User: How can a nanobody grip a patch of SsrA-binding protein, from the Microgenomates group, where oily and charged side chains lie side by side?

Target: MTRVLSKTKPILNKKASFNYNLLDKFEAGIVLTGNEIKQVRAGKVSLTDSYVIVRDGEAFLINAYVAPYEKAAETSADPRQSRKLLLNKREVDFLIGKLAGSNLTIVPTRLYFRRNYAKIQIALAAGKKKYDKREAIKKREEQREAEKLLRRAKLEAQKQSTN

Starting binder: QVQLVESGGGMVQPGGSLRLSCAASGFTFSPYLMSWVRRAPGKGPEWVSDIESGGGVTWYADSVKGRFTISRDNAKNTLYLQMNSLKPEDTALYYCARPPPGPYGGLKHWGQGTQVTVSS

The predicted pose of the binder on its target:
């Protein structure tokens, strides 16, 4: 109820707009443990190189770093463990549809609190090309194509699983 | 330098089993989500399974659910895929992958693959 939430600065994924063209954005809830909430409020978190996957109709934040809370050493929580995101079904279905036919990914842009709830903004994202050279060697083009097909195959498998 | 080396492929009859391994080196293995992907002859890549860094959460394509089991041993920097009840449609080159955070550099880290052939 008080202004306590104004003390917690959002955690930004500073490289998101550098690495990607950010498209549709969504606010999601994020499931954190009590110790993780303390660490996020203390700013001991990084969204660098994190991303979001959709599996079995649910969204998960992957590779985000939350520093271990020293008093909880017995849990030995993996600081980069996956964390479930809370989106409604319409939003999840929209993401699945957008990803199935494209070379897109989902990246977090900022993590913040609204009152006492942790929220994360995520965005559909297209990679930025460093340069566009048709003369790029065959191996580089093959790698790019393989990544597109792999990502599409993962999304198609997930889409079939949710149907 | 990141290296992923798959092994354990081979020829088996339908209904048979194989266990694939992926040896990881050149990076700290334990914090990364890892994936198995396969490419059947004349087809594009098909995602098979993911496992989170701690091994507690796994995901499977519908085509392999109930037949395949992904696992990892973080002390040995090794990813596994136990494949049971194999079918001819499982014939493919199987890759271990560490998915990168974006499409701009392609799949940054994947192995050379190990061939699985299921034929009567």
């Amino acid at each position: 109820m008080t202004r306590v939430l104004s003390k917690t600065k959002p955690i930004l994924n500073k490289k998101a707009s550098f690495n990607y063209n950010l498209l549709d954005k969504f606010e999601a809830g994020i499931v954190l443990t009590g110790n993780e909430i303390k660490q996020v409020r203390a700013g001991k978190v990084s969204l660098t190189d994190s991303y979001v996957i959709v599996r079995d109709g649910e969204a998960f934040l992957i590779n985000a770093y939350v520093a271990p809370y020293e008093k909880a050493a017995e849990t030995s929580a993996d600081p980069r463990q996956s964390r479930k995101l809370l989106l409604n079904k319409r939003e999840v279905d929209f993401l699945i549809g957008k990803l199935a036919g494209s070379n897109l990914t989902i990246v977090p842009t900022r993590l913040y609190f609204r009152r006492n709830y942790a929220k994360i903004q995520i965005a559909l994202a297209a990679g930025k090309k460093k340069y566009d050279k048709r003369e790029a060697i065959k191996k580089r083009e093959e790698q790019r194509e393989a990544e597109k097909l792999l990502r599409r195959a993962k999304l198609e498998a997930q889409k079939q699983s949710t149907n | 330098q990141v290296q992923l080396v798959e092994s354990g492929g081979g020829m088996v009859q339908p209904g048979g089993s194989l266990r694939l391994s992926c040896a990881a080196s050149g990076f700290t293995f334990s914090p990364y989500l890892m994936s198995w992907v396969r490419r059947a002859p004349g087809k594009g890549p098909e995602w098979v399974s993911d496992i989170e860094s701690g091994g507690g959460v796994t995901w499977y394509a519908d085509s392999v659910k109930g037949r395949f089991t992904i696992s990892r041993d973080n002390a040995k920097n090794t990813l596994y895929l136990q494949m049971n009840s194999l079918k001819p449609e499982d014939t493919a080159l199987y890759y271990c992958a560490r998915p990168p955070p974006g499409p701009y550099g392609g799949l940054k880290h994947w192995g050379q693959g190990t061939q699985v052939t299921v034929s009567s």

Advisor: It has to cover the oily groups while finding partners for polar groups that lose their water. All structures and binding effects here, however plausible, are computed rather than measured. Numbering is sequential along each chain, not an antibody scheme. Each mutant is built on and compared with the reference, the best binder so far.

User: With W59K, would the binder hold the target more firmly?

Advisor: No, far less firmly, by prediction. In the binder's CDR2 loop, Trp59 lies against target strand residues Ile53, Arg55 and Phe60. Lysine probably suffers from lacking the broad ring and bringing positive charge near Arg55, though the mutant cannot be placed reliably.

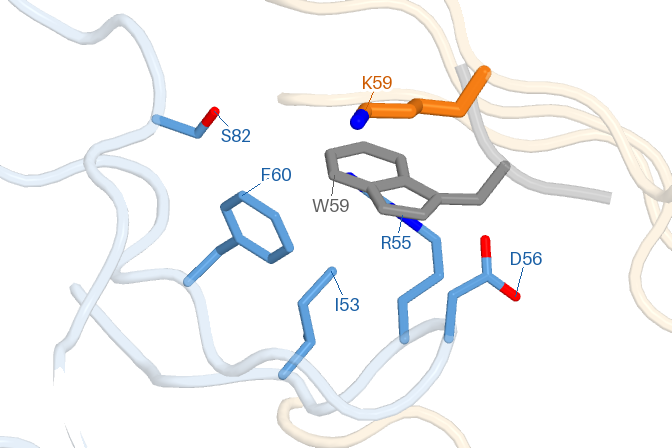
W59K is shown with the old side chain gray, the new one orange, and target residues including Ile53, Arg55 and Phe60 blue. Throughout, dashed lines are the polar contacts of just the one model drawn; the text goes by what most predictions agree on, which may be fewer bonds.

User: True or false: E52Y strengthens binding.

Advisor: False; predicted binding gets much weaker. Binder Glu52 hydrogen-bonds to both backbone and side chain of Ser82, in a target loop. Bulky tyrosine presumably cannot reproduce that arrangement, and no dependable pose emerges.

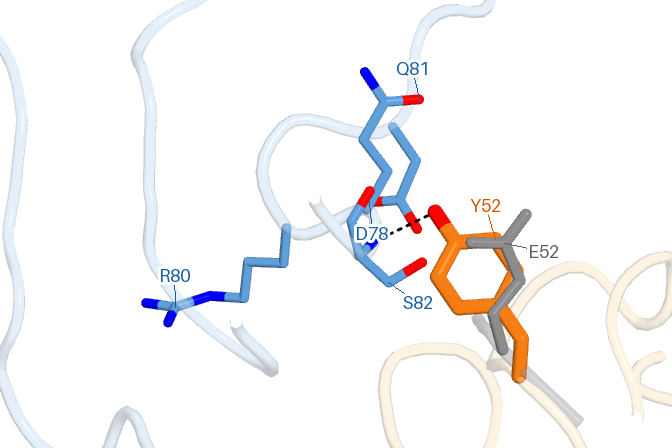
E52Y appears beside target Asp78, Arg80 and Ser82.

User: Tell me whether D50E/Y104D affects binding.

Advisor: It seems to: modelled binding weakens. Binder Asp50 forms a salt bridge with target Arg55, while Tyr104 in CDR3 rests on target Gly127. The new contacts are uncertain, and either the longer acid or the lost ring could be responsible.

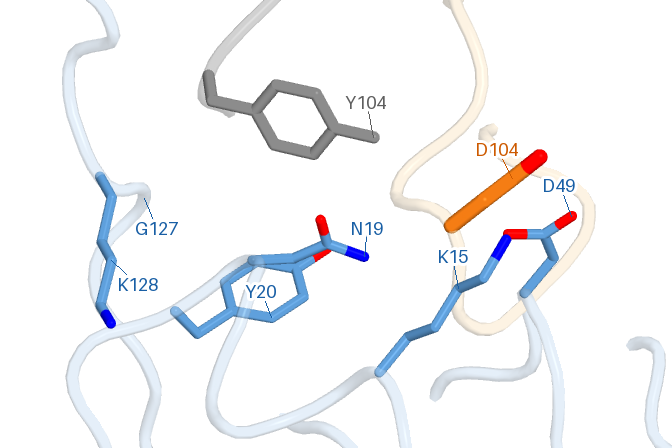
Y104D is overlaid on the reference pose near target Tyr20 and Gly127.

User: If the binder carried S53T/P101L, would binding get stronger?

Advisor: No, it is expected to weaken, with no clear docking position. Binder Ser53 hydrogen-bonds to target Asp78, and Pro101 sits against target Tyr51. The added methyl might crowd that bond, or losing proline might loosen CDR3.

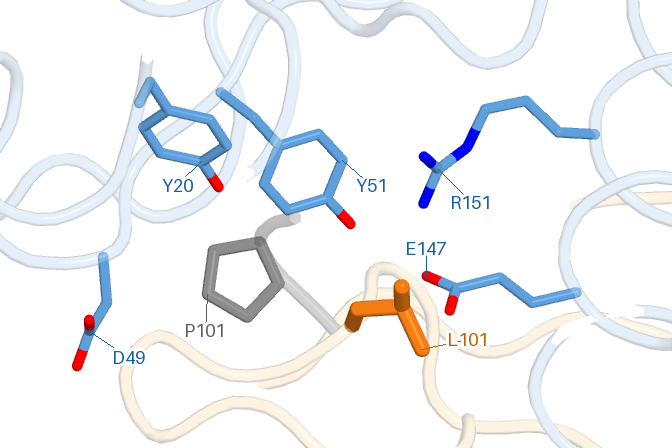
P101L is laid onto the reference pose near target Tyr20, Asp49 and Tyr51.

User: Verdict on P101V/G106Y?

Advisor: Predicted to be detrimental. The binder again loses the proline touching target Tyr51, and gains bulk at Gly106, which has no lasting target contact. Either could reshape CDR3, but the mutant's placement is unresolved.

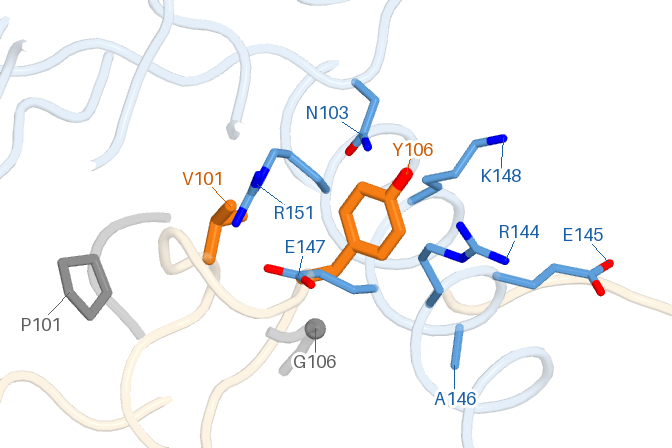
P101V/G106Y is overlaid on the reference pose, with target Asn103, Glu147 and Arg151 in view.

User: Would W59I/P103Y give a firmer hold?

Advisor: No, the computed hold is far looser, and the pose uncertain. Isoleucine is oily but probably covers less of target Ile53, Arg55 and Phe60 than tryptophan does. Replacing binder Pro103, which nestles against target Tyr20 and Gly127, may also cost something.

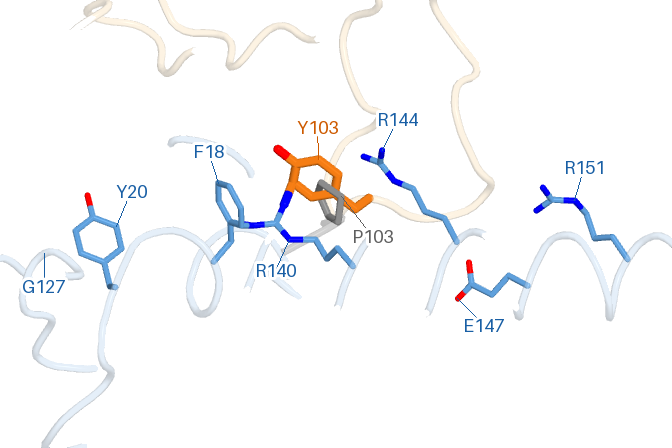
P103Y appears with target Phe18, Tyr20 and Gly127.

User: True or false: P31N/G54S strengthens binding.

Advisor: True, predicted binding improves, and this mutant becomes the reference. In CDR1, Pro31 only grazes target Asn63 and Arg80, whereas Asn31 settles against Arg80. Binder position 54 just brushes target Asp78 either way. The pose also shifts, bringing binder Glu52 near the like-charged Asp78. The closer Arg80 contact may help, but neither substitution is tested alone.

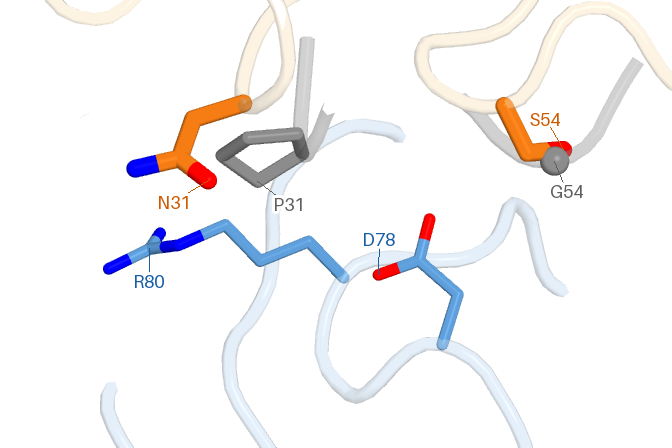
P31N/G54S is shown beside target Asp78 and Arg80.

User: Does P101K/G102T affect binding?

Advisor: It seems to: predicted binding weakens sharply. In the reference, binder Pro101 meets target Tyr20, Asp49 and Tyr51, and Gly102 skims Tyr20. Proline and glycine favor unusual backbone shapes, so replacing both may undo a turn. The mutant has no trustworthy pose.

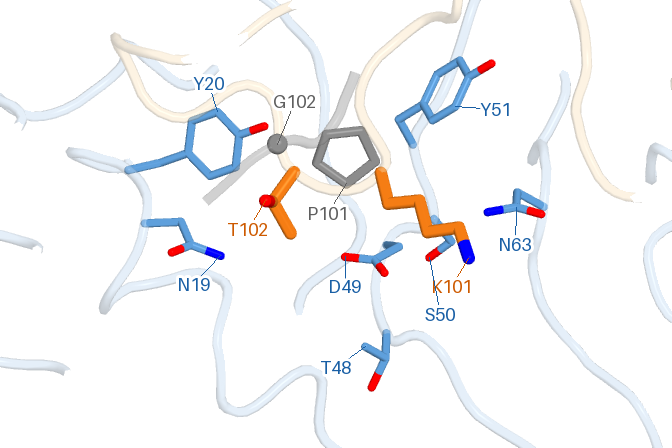
P101K/G102T is overlaid on the reference pose by target Tyr20, Asp49 and Tyr51.

User: If the binder carried N31T/D50K, would it bind more strongly?

Advisor: No, modelled binding weakens greatly, leaving the pose undefined. Lysine replaces the acid paired with target Arg55, plausibly turning attraction into repulsion. Changing binder Asn31, which leans on target Arg80, could contribute too.

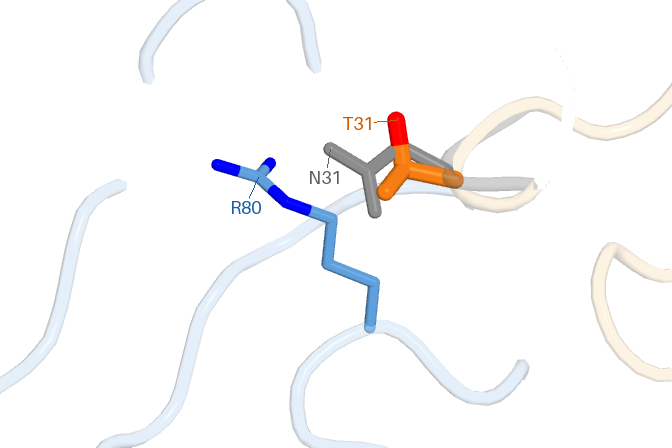
N31T is laid onto the reference pose beside target Arg80.

User: Verdict on V57R/Y104V?

Advisor: Beneficial in the prediction, so both substitutions enter the reference. Binder Val57 has no stable partner, but Arg57 lies along target Phe60 and hydrogen-bonds to Ser82's backbone and side chain, a setting suited to its long stem and polar tip. Binder Tyr104, by now against target Lys130 and Lys133, gives way to a valine without steady contacts.

Elsewhere, binder Ser54 closes on target Asp78, binder Glu52 is no longer near that acid, and binder Pro99 leaves target Tyr51. Arginine is an appealing explanation, but the gain belongs to the pair.

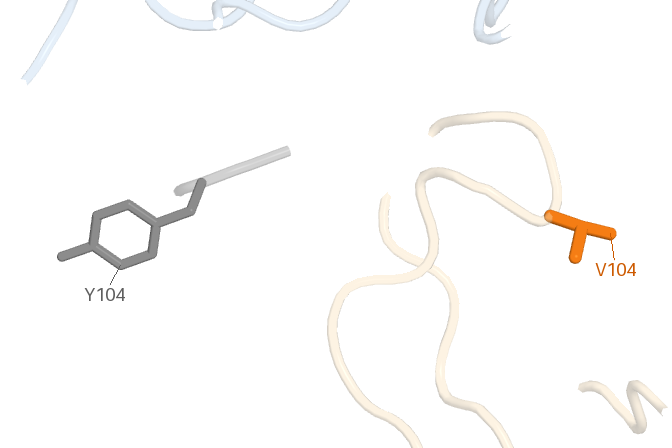
Y104V is shown with the old binder laid onto the new pose and no target residue close enough to draw.

User: With Y32H/R57F, would the binder hold on more firmly?

Advisor: No, far less firmly, as computed. Binder Phe57 touches target Phe60 and Ser82 but loses arginine's hydrogen bonds, while His32 gives up a faint contact with target Asn63. The pose shifts, bringing framework Val37 against target Leu150 and framework Pro45 against target Ala146 and Leu149. These additions apparently fail to offset the losses.

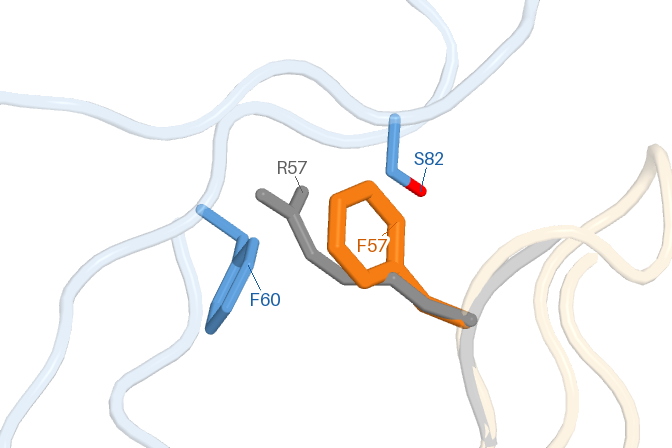
R57F appears by target Phe60 and Ser82, with the old binder laid onto the new pose.

User: True or false: W59D/P101I strengthens binding.

Advisor: False; expected binding is much weaker, with no reliable placement. A small acid is unlikely to replace tryptophan's cover over target Ile53 and Phe60, even with Arg55 nearby. Isoleucine may also disturb binder Pro101's backbone hydrogen bond to target Tyr20 and its fit against Tyr51.

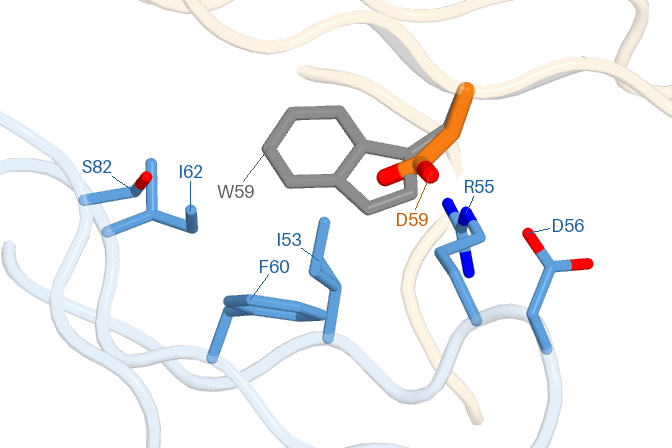
W59D is overlaid on the reference pose near target Ile53, Arg55 and Phe60.

User: Tell me whether W59Y/P101F affects binding.

Advisor: It appears to: computed binding falls steeply, and the new contacts are unclear. Tyrosine offers target Ile53, Arg55 and Phe60 a smaller ring, while phenylalanine removes proline's constraint beside target Tyr20 and Tyr51. Their effects cannot be separated.

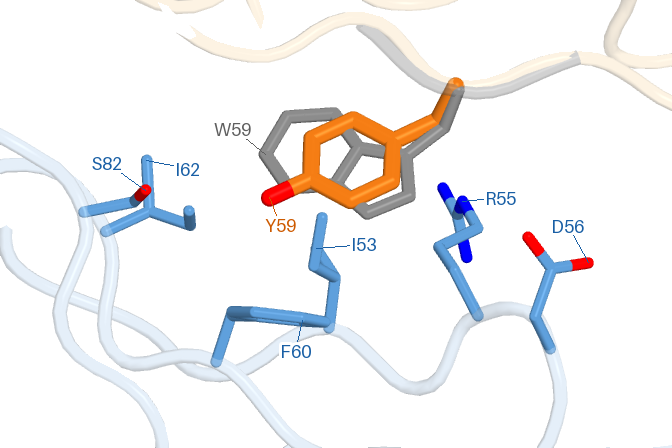
W59Y is laid onto the reference pose by target Ile53, Arg55 and Phe60.

User: If the binder carried E52K, would binding get stronger?

Advisor: No, it is predicted to weaken greatly, without a settled pose. Binder Glu52 can accept hydrogen bonds from target Ser82, and lysine's side chain cannot. Together with the tyrosine mutant, this suggests the carboxylate's shape and bonding matter.

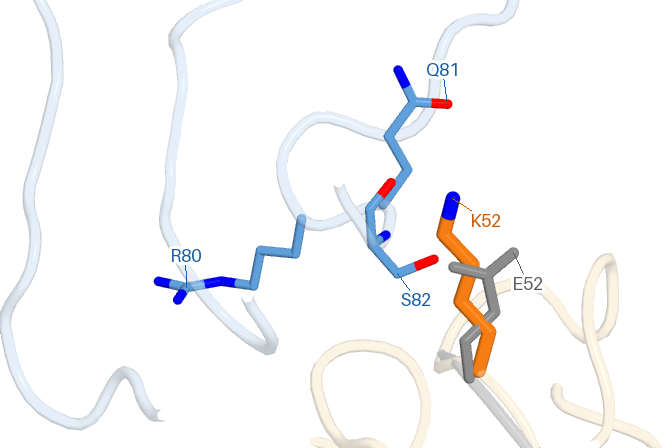
E52K is overlaid on the reference pose beside target Arg80, Gln81 and Ser82.

User: Verdict on R57G/W59Y?

Advisor: Strongly detrimental, by prediction. Both original residues touch target Phe60, and the arginine also bonds to target Ser82. Removing one side chain and shrinking the other probably uncovers this patch, although the mutant's position is uncertain.

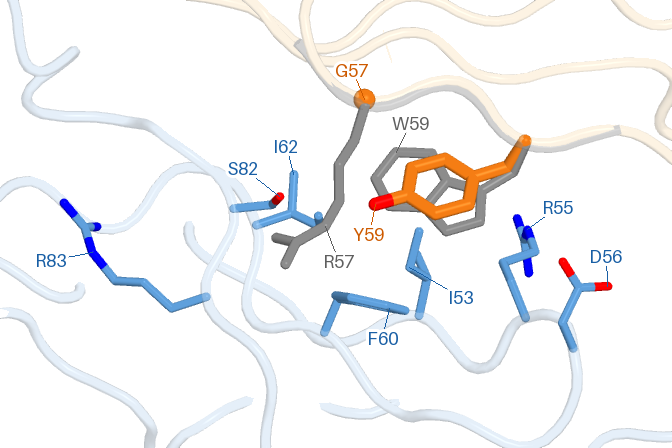
R57G/W59Y is laid onto the reference pose near target Arg55, Phe60 and Ser82.

User: Would L33Y make the hold firmer?

Advisor: No, the modelled hold is far weaker. Leu33 in CDR1 touches target Ile62. Tyrosine keeps that contact, reaches target Tyr51 and Ile53, and hydrogen-bonds to Arg55. These contacts don't explain the loss, though crowding is possible.

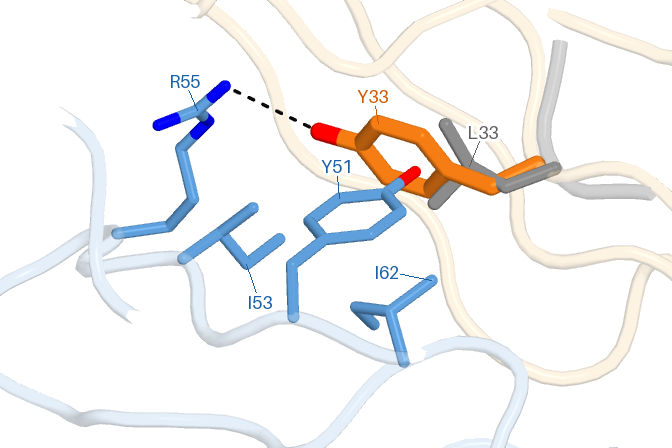
L33Y appears among target Tyr51, Ile53, Arg55 and Ile62.

User: True or false: S54G strengthens binding.

Advisor: True, predicted binding improves greatly, making this the reference. Restoring the binder's starting glycine keeps the backbone hydrogen bond to target Asp78 while dropping serine's packing against it. Glycine may let CDR2 make that bond with less strain, so the earlier P31N/G54S gain need not have come from serine.

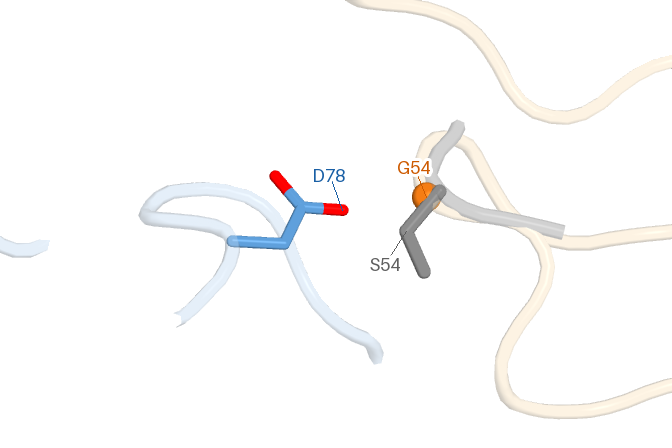
S54G is shown beside target Asp78.

User: Which design is best overall?

Advisor: The one carrying P31N/V57R/Y104V, which has a confidently modelled interface and is predicted to bind far better than the start.

Final binder: QVQLVESGGGMVQPGGSLRLSCAASGFTFSNYLMSWVRRAPGKGPEWVSDIESGGGRTWYADSVKGRFTISRDNAKNTLYLQMNSLKPEDTALYYCARPPPGPVGGLKHWGQGTQVTVSS

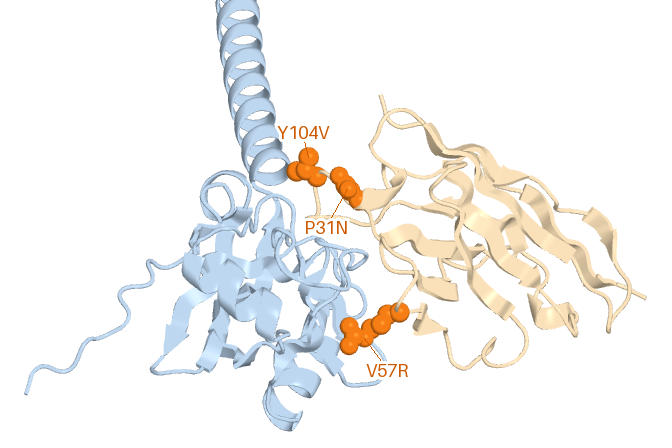
The final complex shows the target in pale blue and the binder in pale orange, with side chains that differ from the start as orange spheres.

User: What does this target want from a binder?

Advisor: The predictions favor a broad ring, binder Trp59, over target Ile53, Arg55 and Phe60, with modest Leu33 against target Ile62 and acidic Asp50 paired with target Arg55. Along the target's loop, they favor binder Glu52 and Arg57 bonding to Ser82, small Ser53 and Gly54 bonding to Asp78, and Asn31 against Arg80. In CDR3, they favor keeping Pro101, Gly102 and Pro103 against target Tyr20, with Val104 ending up on target Gly127.

The evidence is most direct at binder positions 33, 52, 54 and 59, where substitutions occur alone. It argues against tyrosine at 33 or 52, lysine at 52 or 59, and serine at 54, even where the larger side chain adds contacts.